Side-chain replacements in a nanobody directed at a RelE/ParE family toxin

The starting design is a nanobody (VHH) of 124 residues, modelled against a largely helical surface of a bacterial RelE/ParE family toxin from a type II toxin-antitoxin system.

Target: MAIYKTRWFNRWAKDQKLNDSSLCNAVAEMAAGLYDADLGGGLFKKRIARSGKGKRAGFRTLVATNKGDSWFFVFGFPKNERSNIDQDEKEALKKLSSELLSLTAEALETAKLKDELIEVICNEEEKVSNS

Starting design: QVQLQESGGGLVQAGGSLKLSCTASGLDFGDYSMGWFRQIARKKREFVASIGSLPGVTNYLDSVKGRFIISRDDAKNTLYLQMNSLKPEDTAVYYCAANYTPLPLRRDPDYDYWGQGTQVTVSS

Predicted complex (target, then binder):
């Protein structure tokens, strides 16, 4: 199983203090069928809750996946800043999803070397079980 | 301060080619989607092509698809538009535009930053 962030998502997540462990948990939930919407073309909407004090809202993320060995976090926004994506954004995201899910192993490795895709490393929580 | 500067316009015969460039400064170019729009006299600006911050994701106006190729060189902070098989109806002022999103959007209001334009004239 391989989980990636696009370069834009990586910078955005860092600015929002959305850490990789939250992304790992989101993938585990999605693999078990827990997502907020199937937008077609391998693009899914997934809410990520935020722990904390006060009125901080969670995040909505857009994830491209074959629900198997490939997971790409491509876009996101805080719930308290907007409620949804518009139609032009959805169409662009579906094109991006198609491109990412069709990457060859060589193209994927090239994207990683150019820092266009950043791998998310999920230690114990990514395993089927842990001791 | 963000600045976008187009170049490469000019006069060309129908069937010919031109390559437009747009150099950006004052922004982290790799985090921006970029677009080309054109304005024919007395009309609203029309979307031509856009490219997201991730390579390979592009949109084109249907009438230019297959003739125009948008590309970007992030190391040079430069957006390109290769225009082939030009027609007189491609005559317009061409504008470079940028928005802080990974997504190659298609509408004029989606873009926050604009260049000053470069004239392309296609003679029959």
């Amino acid at each position: 199983m391989a989980i990636y962030k696009t370069r834009w998502f990586n910078r955005w997540a860092k600015d929002q203090k959305l850490n990789d462990s939250s992304l790992c948990n989101a993938v585990a939930e999605m693999a078990a069928g827990l997502y907020d919407a199937d937008l077609g073309g391998g693009l899914f909407k997934k809410r990520i809750a935020r722990s904390g004090k006060g009125k901080r809202a969670g995040f909505r993320t857009l994830v491209a996946t074959n629900k198997g060995d490939s997971w790409f976090f491509v876009f996101g926004f805080p719930k308290n800043e907007r409620s949804n994506i518009d139609q032009d954004e959805k169409e662009a995201l579906k094109k991006l999803s198609s491109e990412l899910l069709s990457l060859t192993a060589e193209a994927l490795e090239t994207a990683k070397l150019k820092d266009e895709l950043i791998e998310v490393i999920c230690n114990e929580e990514e395993k089927v079980s842990n001791s | 301060q963000v600045q976008l500067q187009e170049s490469g316009g000019g006069l060309v015969q129908a069937g010919g080619s031109l390559k437009l460039s747009c150099t950006a400064s004052g922004l982290d170019f790799g985090d921006y989607s970029m677009g080309w729009f054109r304005q024919i006299a007395r009309k609203k600006r029309e979307f031509v092509a856009s490219i997201g911050s991730l390579p390979g994701v592009t949109n084109y106006l249907d009438s230019v698809k297959g003739r125009f190729i948008i590309s970007r060189d992030d190391a040079k902070n430069t957006l390109y538009l290769q225009m082939n098989s030009l027609k007189p109806e491609d005559t317009a002022v061409y504008y470079c535009a940028a928005n802080y999103t990974p997504l190659p959007l298609r509408r004029d209001p989606d873009y926050d930053y604009w260049g000053q334009g470069t004239q392309v004239t296609v003679s029959s």

Numbering is sequential along each chain, not by an antibody scheme, and residues belong to the binder unless marked as the target's. In CDR1, Asp28 and Asp31 form salt bridges with target Arg7 and Arg11. CDR2 rests against target Leu96, Leu100 and Glu116 and hydrogen-bonds to target Lys95. CDR3 covers target Trp8, Phe75, Ala92 and Leu93 and extends to the acidic stretch around target Asp88.

All structures here are computed rather than measured, so every effect on binding is a prediction. Each variant is made from, and compared with, the best design so far, called the reference.

Variant 1. The replacements are p.Gly30Lys, p.Asn59Leu and p.Leu103Phe. Gly30 hydrogen-bonds through its backbone to target Arg7, Asn59 bonds to target Lys95, and Leu103 lies against target Phe75, Glu89, Ala92 and Leu93. With these changes, the complex is predicted to form less readily. Lys30 pairs with target Glu116 but approaches the like-charged target Arg7, while Phe103 keeps the leucine's partners. Leu59 makes no lasting contact, and Val57 and Thr58 also let go. A loosened CDR2 may be responsible, though no replacement is isolated.

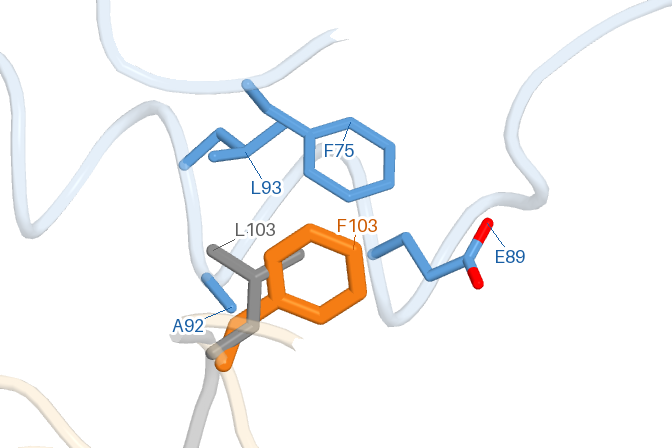
Binder p.Leu103Phe, with the old side chain in gray, the new one in orange, and target Phe75, Glu89, Ala92 and Leu93 in blue. Throughout, dashed lines are the polar contacts of just the one model drawn; the text goes by what most predictions agree on, which may be fewer bonds.

Variant 2. The replacement p.Pro55Phe alters a CDR2 residue that leans on target Glu116. Against the reference, predicted binding is far stronger. Phe55 reaches target Leu100, Leu103, Ala111 and Leu117, and covering this hydrophobic patch with an aromatic ring probably outweighs the salt bridges lost from Asp28 to target Arg7 and from Arg106 to target Glu91. This variant becomes the reference.

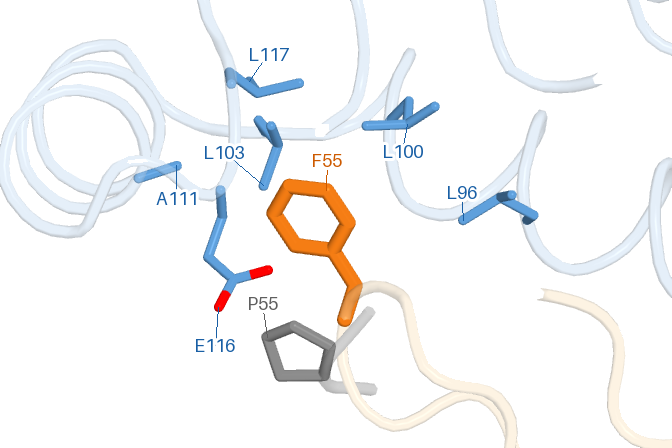
Binder p.Pro55Phe beside target Leu100, Leu103, Ala111, Glu116 and Leu117.

Variant 3. Next is p.Arg106Pro in CDR3, where the arginine touches target Asp88, hydrogen-bonds to it through the backbone and lies near the like-charged target Lys95. Predicted affinity worsens. Pro106 still touches target Asp88 but has no amide hydrogen to donate, a plausible cause of the decline. The bonds from Ser53 to target Arg7 and from Asn59 to target Lys95 also disappear. The reference stands.

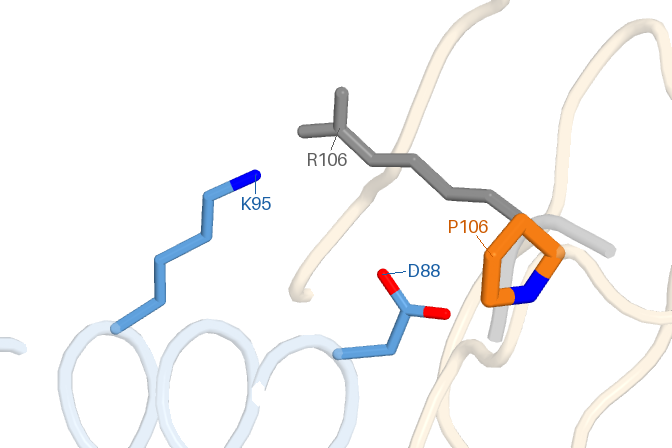
Binder p.Arg106Pro beside target Asp88 and Lys95.

Variant 4. This variant combines p.Ser53Asn, p.Thr101Arg and p.Leu103Thr. The Ser53 backbone bonds to target Arg7, Thr101 grazes target Trp8 and Phe75, and Leu103 contacts target Glu89, Ala92 and Leu93. For binding, the set is predicted to be strongly detrimental. Asn53 loses the bond, and Arg101 pairs with target Glu89 but nears target Arg82. Thr103 lies against target Ala92, Leu93 and Leu96, while Pro104 leaves target Ala92. Added charge and polarity may suit this nonpolar surface poorly, but the effects cannot be separated. The set is dropped.

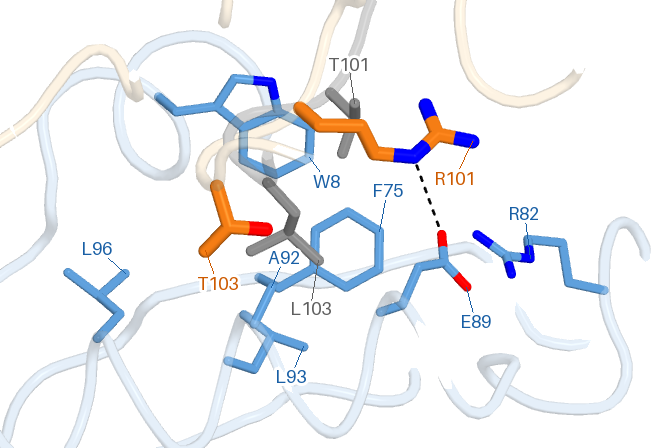
Binder p.Leu103Thr and p.Thr101Arg among target Phe75, Arg82, Glu89, Ala92, Leu93 and Leu96.

Variant 5. The replacement p.Asp110Ser concerns a CDR3 carboxylate close to target Asp86 and Asp88. With it, computed binding comes out stronger than for the reference. Ser110 makes no persistent target contact, so the gain most likely comes from relieving repulsion between negative charges. Ser110 is carried forward with Phe55.

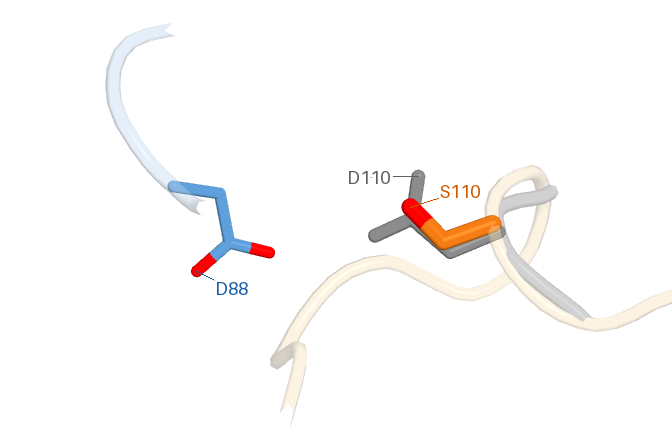
Binder p.Asp110Ser near target Asp88.

Variant 6. Consider p.Gly30Arg, at the CDR1 glycine whose backbone bonds to target Arg7. Predicted affinity is neither appreciably raised nor lowered. Arg30 lies against target Arg7 without that bond, and Asp31 gains packing against target Arg11. The added contact may roughly offset the lost bond and the closeness of like charges. The reference keeps Gly30.

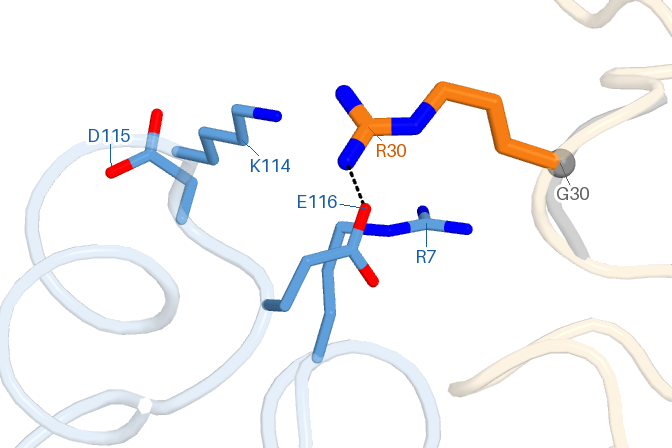
Binder p.Gly30Arg beside target Arg7, Lys114, Asp115 and Glu116.

Variant 7. Here p.Asp31Glu, p.Phe55Met and p.Arg106Trp are made together. Asp31 pairs with target Arg7 and Arg11, Phe55 covers target Leu96, Leu100, Ala111 and Leu117, and Arg106 holds target Asp88. The resulting complex is expected to form much less readily. Glu31 loses the bridge to target Arg11, and Met55 reaches only target Leu100 and Leu103. Trp106 retains the backbone bond and also touches target Glu91. Thinner coverage of the hydrophobic patch is one possible cause among these changes, none of which is kept.

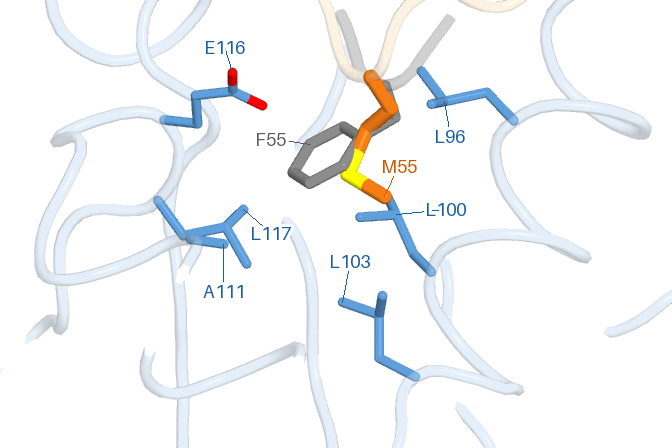
Binder p.Phe55Met beside target Leu96, Leu100, Leu103, Ala111 and Leu117.

Variant 8. The replacement p.Phe55Pro returns the starting residue to the position covering target Leu96, Leu100, Ala111 and Leu117. Compared with the reference, modelled binding is weaker. Pro55 only brushes target Glu116, and a restored salt bridge from Arg106 to target Glu91 does not compensate. This supports the inference from variant 2 that the patch favors an aromatic ring. Phe55 stays.

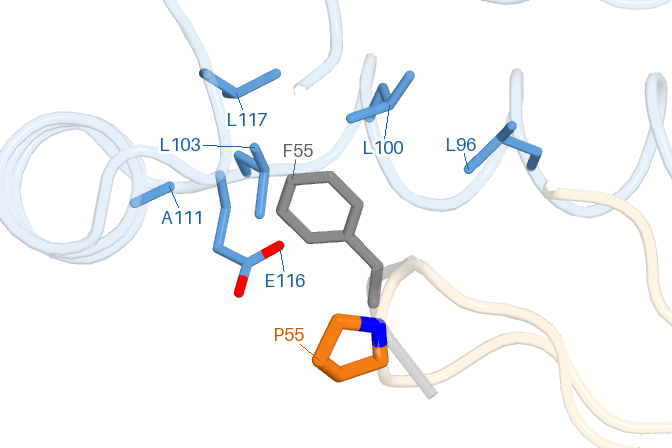
Binder p.Phe55Pro beside target Leu96, Leu100, Ala111, Glu116 and Leu117.

Variant 9. In p.Leu54Phe, the residue replaced is a CDR2 leucine touching target Thr6, Arg7 and Leu96. Computed affinity declines. Phe54 extends to target Leu100, Glu116 and Leu117, while Phe55 loses target Leu117. The adjacent rings appear to compete for the same surface. The reference is unchanged.

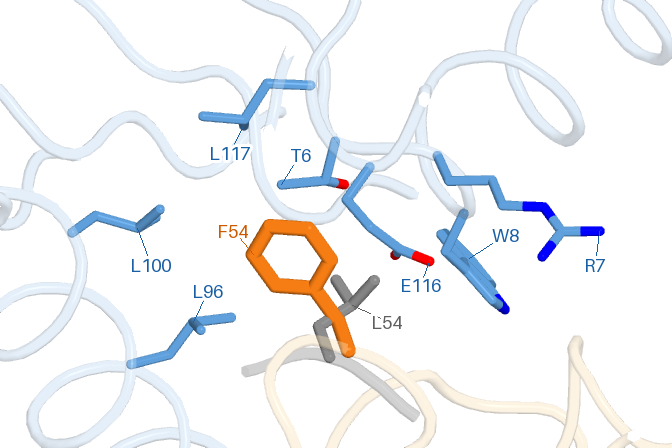
Binder p.Leu54Phe among target Thr6, Arg7, Leu96, Leu100, Glu116 and Leu117.

Variant 10. The replacement p.Phe55Trp enlarges the ring resting on target Leu96, Leu100, Ala111 and Leu117. As far as predicted binding goes, it is about neutral. Trp55 keeps those partners and adds target Glu99, Leu103 and Glu116. Phenylalanine may already cover the useful surface, with extra bulk spreading partly onto acidic edges. Phe55 is retained.

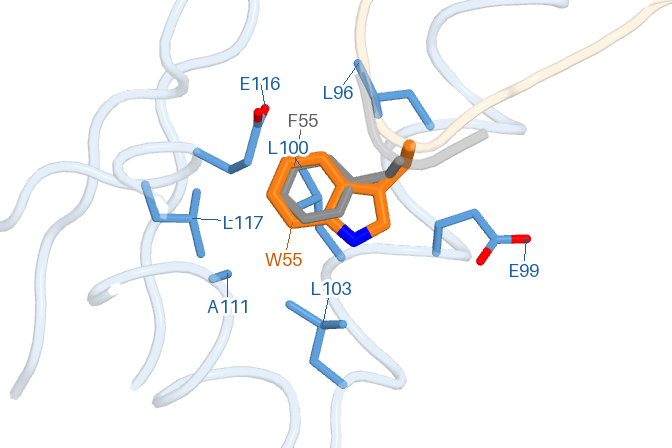
Binder p.Phe55Trp among target Leu96, Glu99, Leu100, Leu103, Ala111, Glu116 and Leu117.

Variant 11. This variant carries p.Ser53Pro, p.Thr101Asn and p.Pro102Val. Ser53 makes a backbone bond to target Arg7, Thr101 skims target Trp8 and Phe75, and Pro102 sits against both rings. Modelled binding comes out about equal to that of the reference. Pro53 has no stable contact, Asn101 remains peripheral, and Val102 keeps only target Trp8. These compact side chains seem tolerated together, which suggests that the Ser53 bond is dispensable. None is adopted.

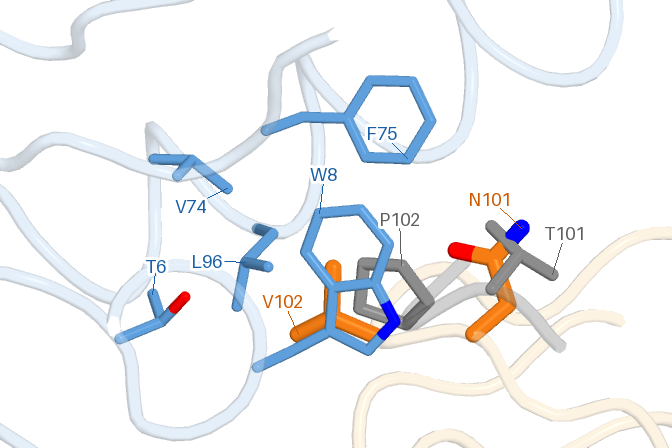
Binder p.Pro102Val and p.Thr101Asn near target Thr6, Trp8, Val74, Phe75 and Leu96.

Variant 12. Consider p.Ser53Trp alone, at the same CDR2 serine that bonds to target Arg7. Predicted affinity is greatly lowered. Trp53 presses against target Arg7 and Trp8 and loses the hydrogen bond. Since variant 11 loses that bond without evident cost, excess bulk is the likelier explanation. The reference keeps Ser53.

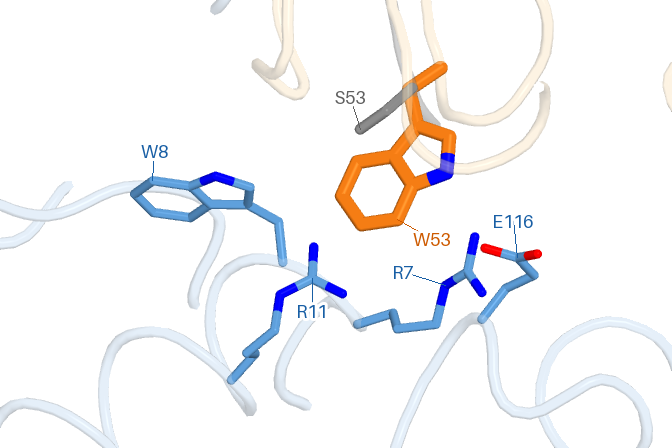
Binder p.Ser53Trp beside target Arg7, Trp8, Arg11 and Glu116.

Variant 13. The replacement p.Thr101Ile affects the CDR3 threonine in slight contact with target Trp8 and Phe75. If the binder undergoes it, the complex is predicted to form far less readily. The model finds no reliable binding arrangement, so contacts cannot explain the result. Together with variants 4 and 11, it tentatively suggests a preference for a small, uncharged polar residue here. Thr101 remains.

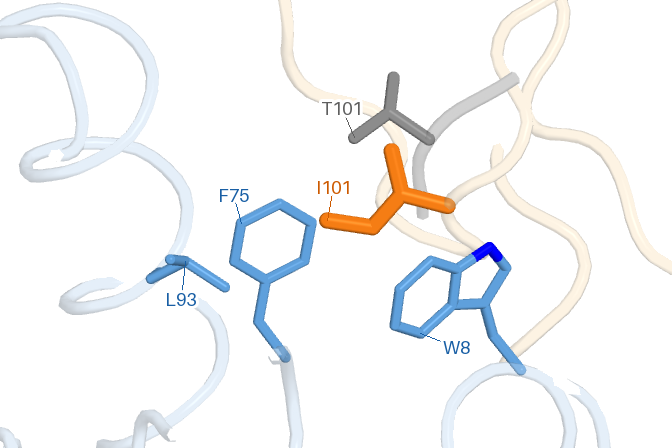
Binder p.Thr101Ile near target Trp8, Phe75 and Leu93.

Variant 14. The replacements are p.Gly30Arg, p.Leu54Phe and p.Phe55Pro. Gly30 bonds to target Arg7, Leu54 touches target Thr6, Arg7 and Leu96, and Phe55 covers the hydrophobic patch. Against the reference, predicted binding is stronger. Phe54 takes over target Leu100, Ala111 and Leu117 and touches target Glu116, while Pro55 settles on target Leu96, Glu99 and Leu100. Arg30, still near target Arg7, now pairs with target Glu116 and bonds to the backbone of target Lys114. None of these replacements helps alone (variants 6, 8 and 9), so they appear to cooperate, perhaps because proline leaves room for the neighboring ring. All are carried forward with Ser110.

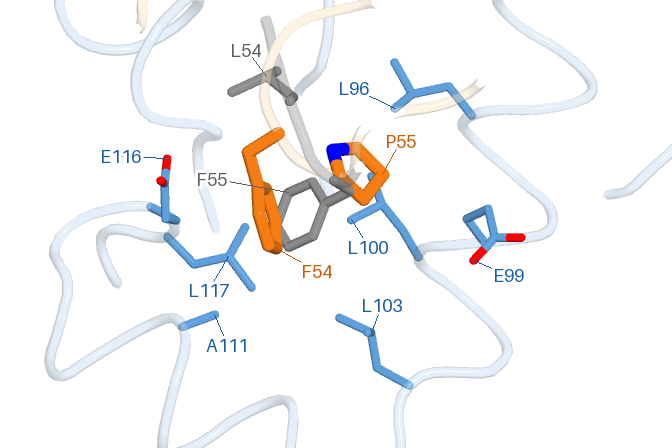
Binder p.Leu54Phe and p.Phe55Pro among target Leu96, Glu99, Leu100, Ala111, Glu116 and Leu117.

Variant 15. Next is p.Asp31Val, at the CDR1 aspartate paired with target Arg7 and Arg11. Computed affinity is roughly maintained. Val31 lies against both arginines and target Trp8, and Phe54 and Pro55 broaden their contacts. Asp28 loses its bridge to target Arg7, and Arg30 releases target Lys114 and Glu116. Packing apparently makes up for the lost polar interactions. The reference keeps Asp31.

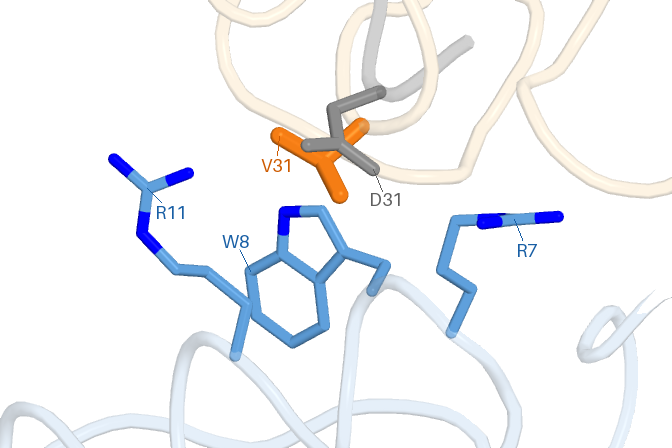
Binder p.Asp31Val beside target Arg7, Trp8 and Arg11.

Variant 16. This variant joins p.Asp31Trp, p.Phe54Leu and p.Tyr100Phe. Asp31 pairs with target Arg7 and Arg11, Phe54 covers the hydrophobic patch, and Tyr100 rests on target Trp8. For predicted binding, the combination is highly detrimental. The binder shifts on the target, Trp31 and Phe100 both contact target Trp8 and Arg11, and Asp28 loses its salt bridges. Leu54 retains only target Glu116. Uncovering the patch and crowding CDR1 could both contribute, though neither is isolated. The reference stands.

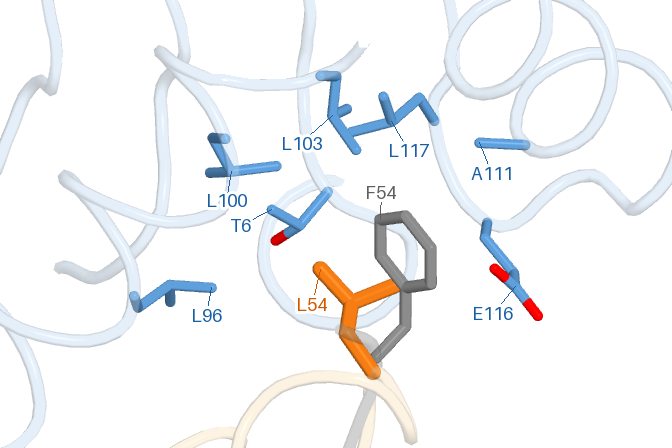
Binder p.Phe54Leu beside target Leu96, Leu100, Ala111, Glu116 and Leu117.

Variant 17. The replacement p.Leu105Tyr changes a CDR3 leucine lying against target Asp88 and Glu89. With it, modelled binding comes out much weaker than for the reference. Tyr105 hydrogen-bonds to target Glu89 but leaves target Asp88. In CDR2, Phe54 trades target Ala111 for target Leu96, and Pro55 loses target Leu96 and Glu99. The larger ring may disturb the seating of the whole binder. Leu105 stays.

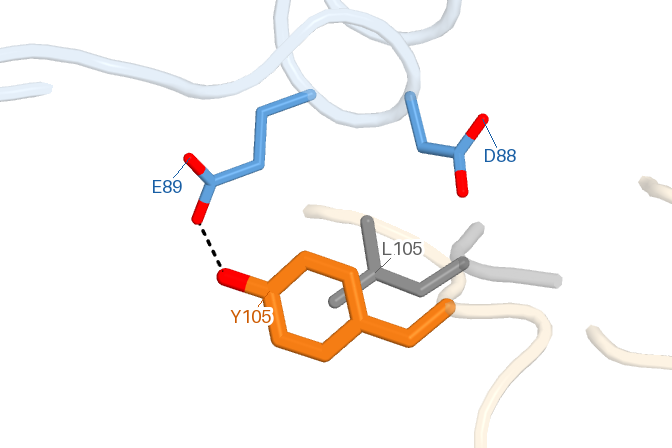
Binder p.Leu105Tyr beside target Asp88 and Glu89.

The best design overall is variant 14, which differs from the start by p.Gly30Arg, p.Leu54Phe and p.Asp110Ser. It is predicted to bind far better than the starting design, and its interface is modelled with confidence.

Final design: QVQLQESGGGLVQAGGSLKLSCTASGLDFRDYSMGWFRQIARKKREFVASIGSFPGVTNYLDSVKGRFIISRDDAKNTLYLQMNSLKPEDTAVYYCAANYTPLPLRRDPSYDYWGQGTQVTVSS

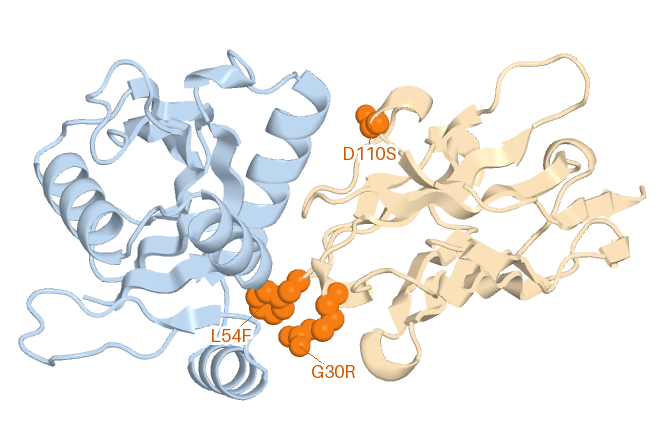
The whole final complex, with the target in pale blue, the binder in pale orange, and side chains that differ from the start as orange spheres.

Above all, the predictions favor a single aromatic ring from CDR2 on target Leu100, Ala111 and Leu117. It can be Phe or Trp at binder position 55 beside Leu54 or, better, Phe54 beside Pro55, with Arg30 reaching target Glu116. Asp28 and Asp31 complement target Arg7 and Arg11, although valine also serves at position 31, and Thr58 and Asn59 hold target Lys95 by hydrogen bonds.

In CDR3, the favored design keeps Tyr100, Pro102, Leu103 and Pro104 across target Trp8, Phe75, Ala92 and Leu93. Near target Asp88, the predictions favor leucine at position 105, a backbone able to donate a hydrogen bond at 106, and an uncharged serine instead of aspartate at 110. They argue against phenylalanines at both 54 and 55, an aromatic ring at neither, tryptophan at 53, tyrosine at 105, proline at 106 and, with less structural certainty, isoleucine at 101.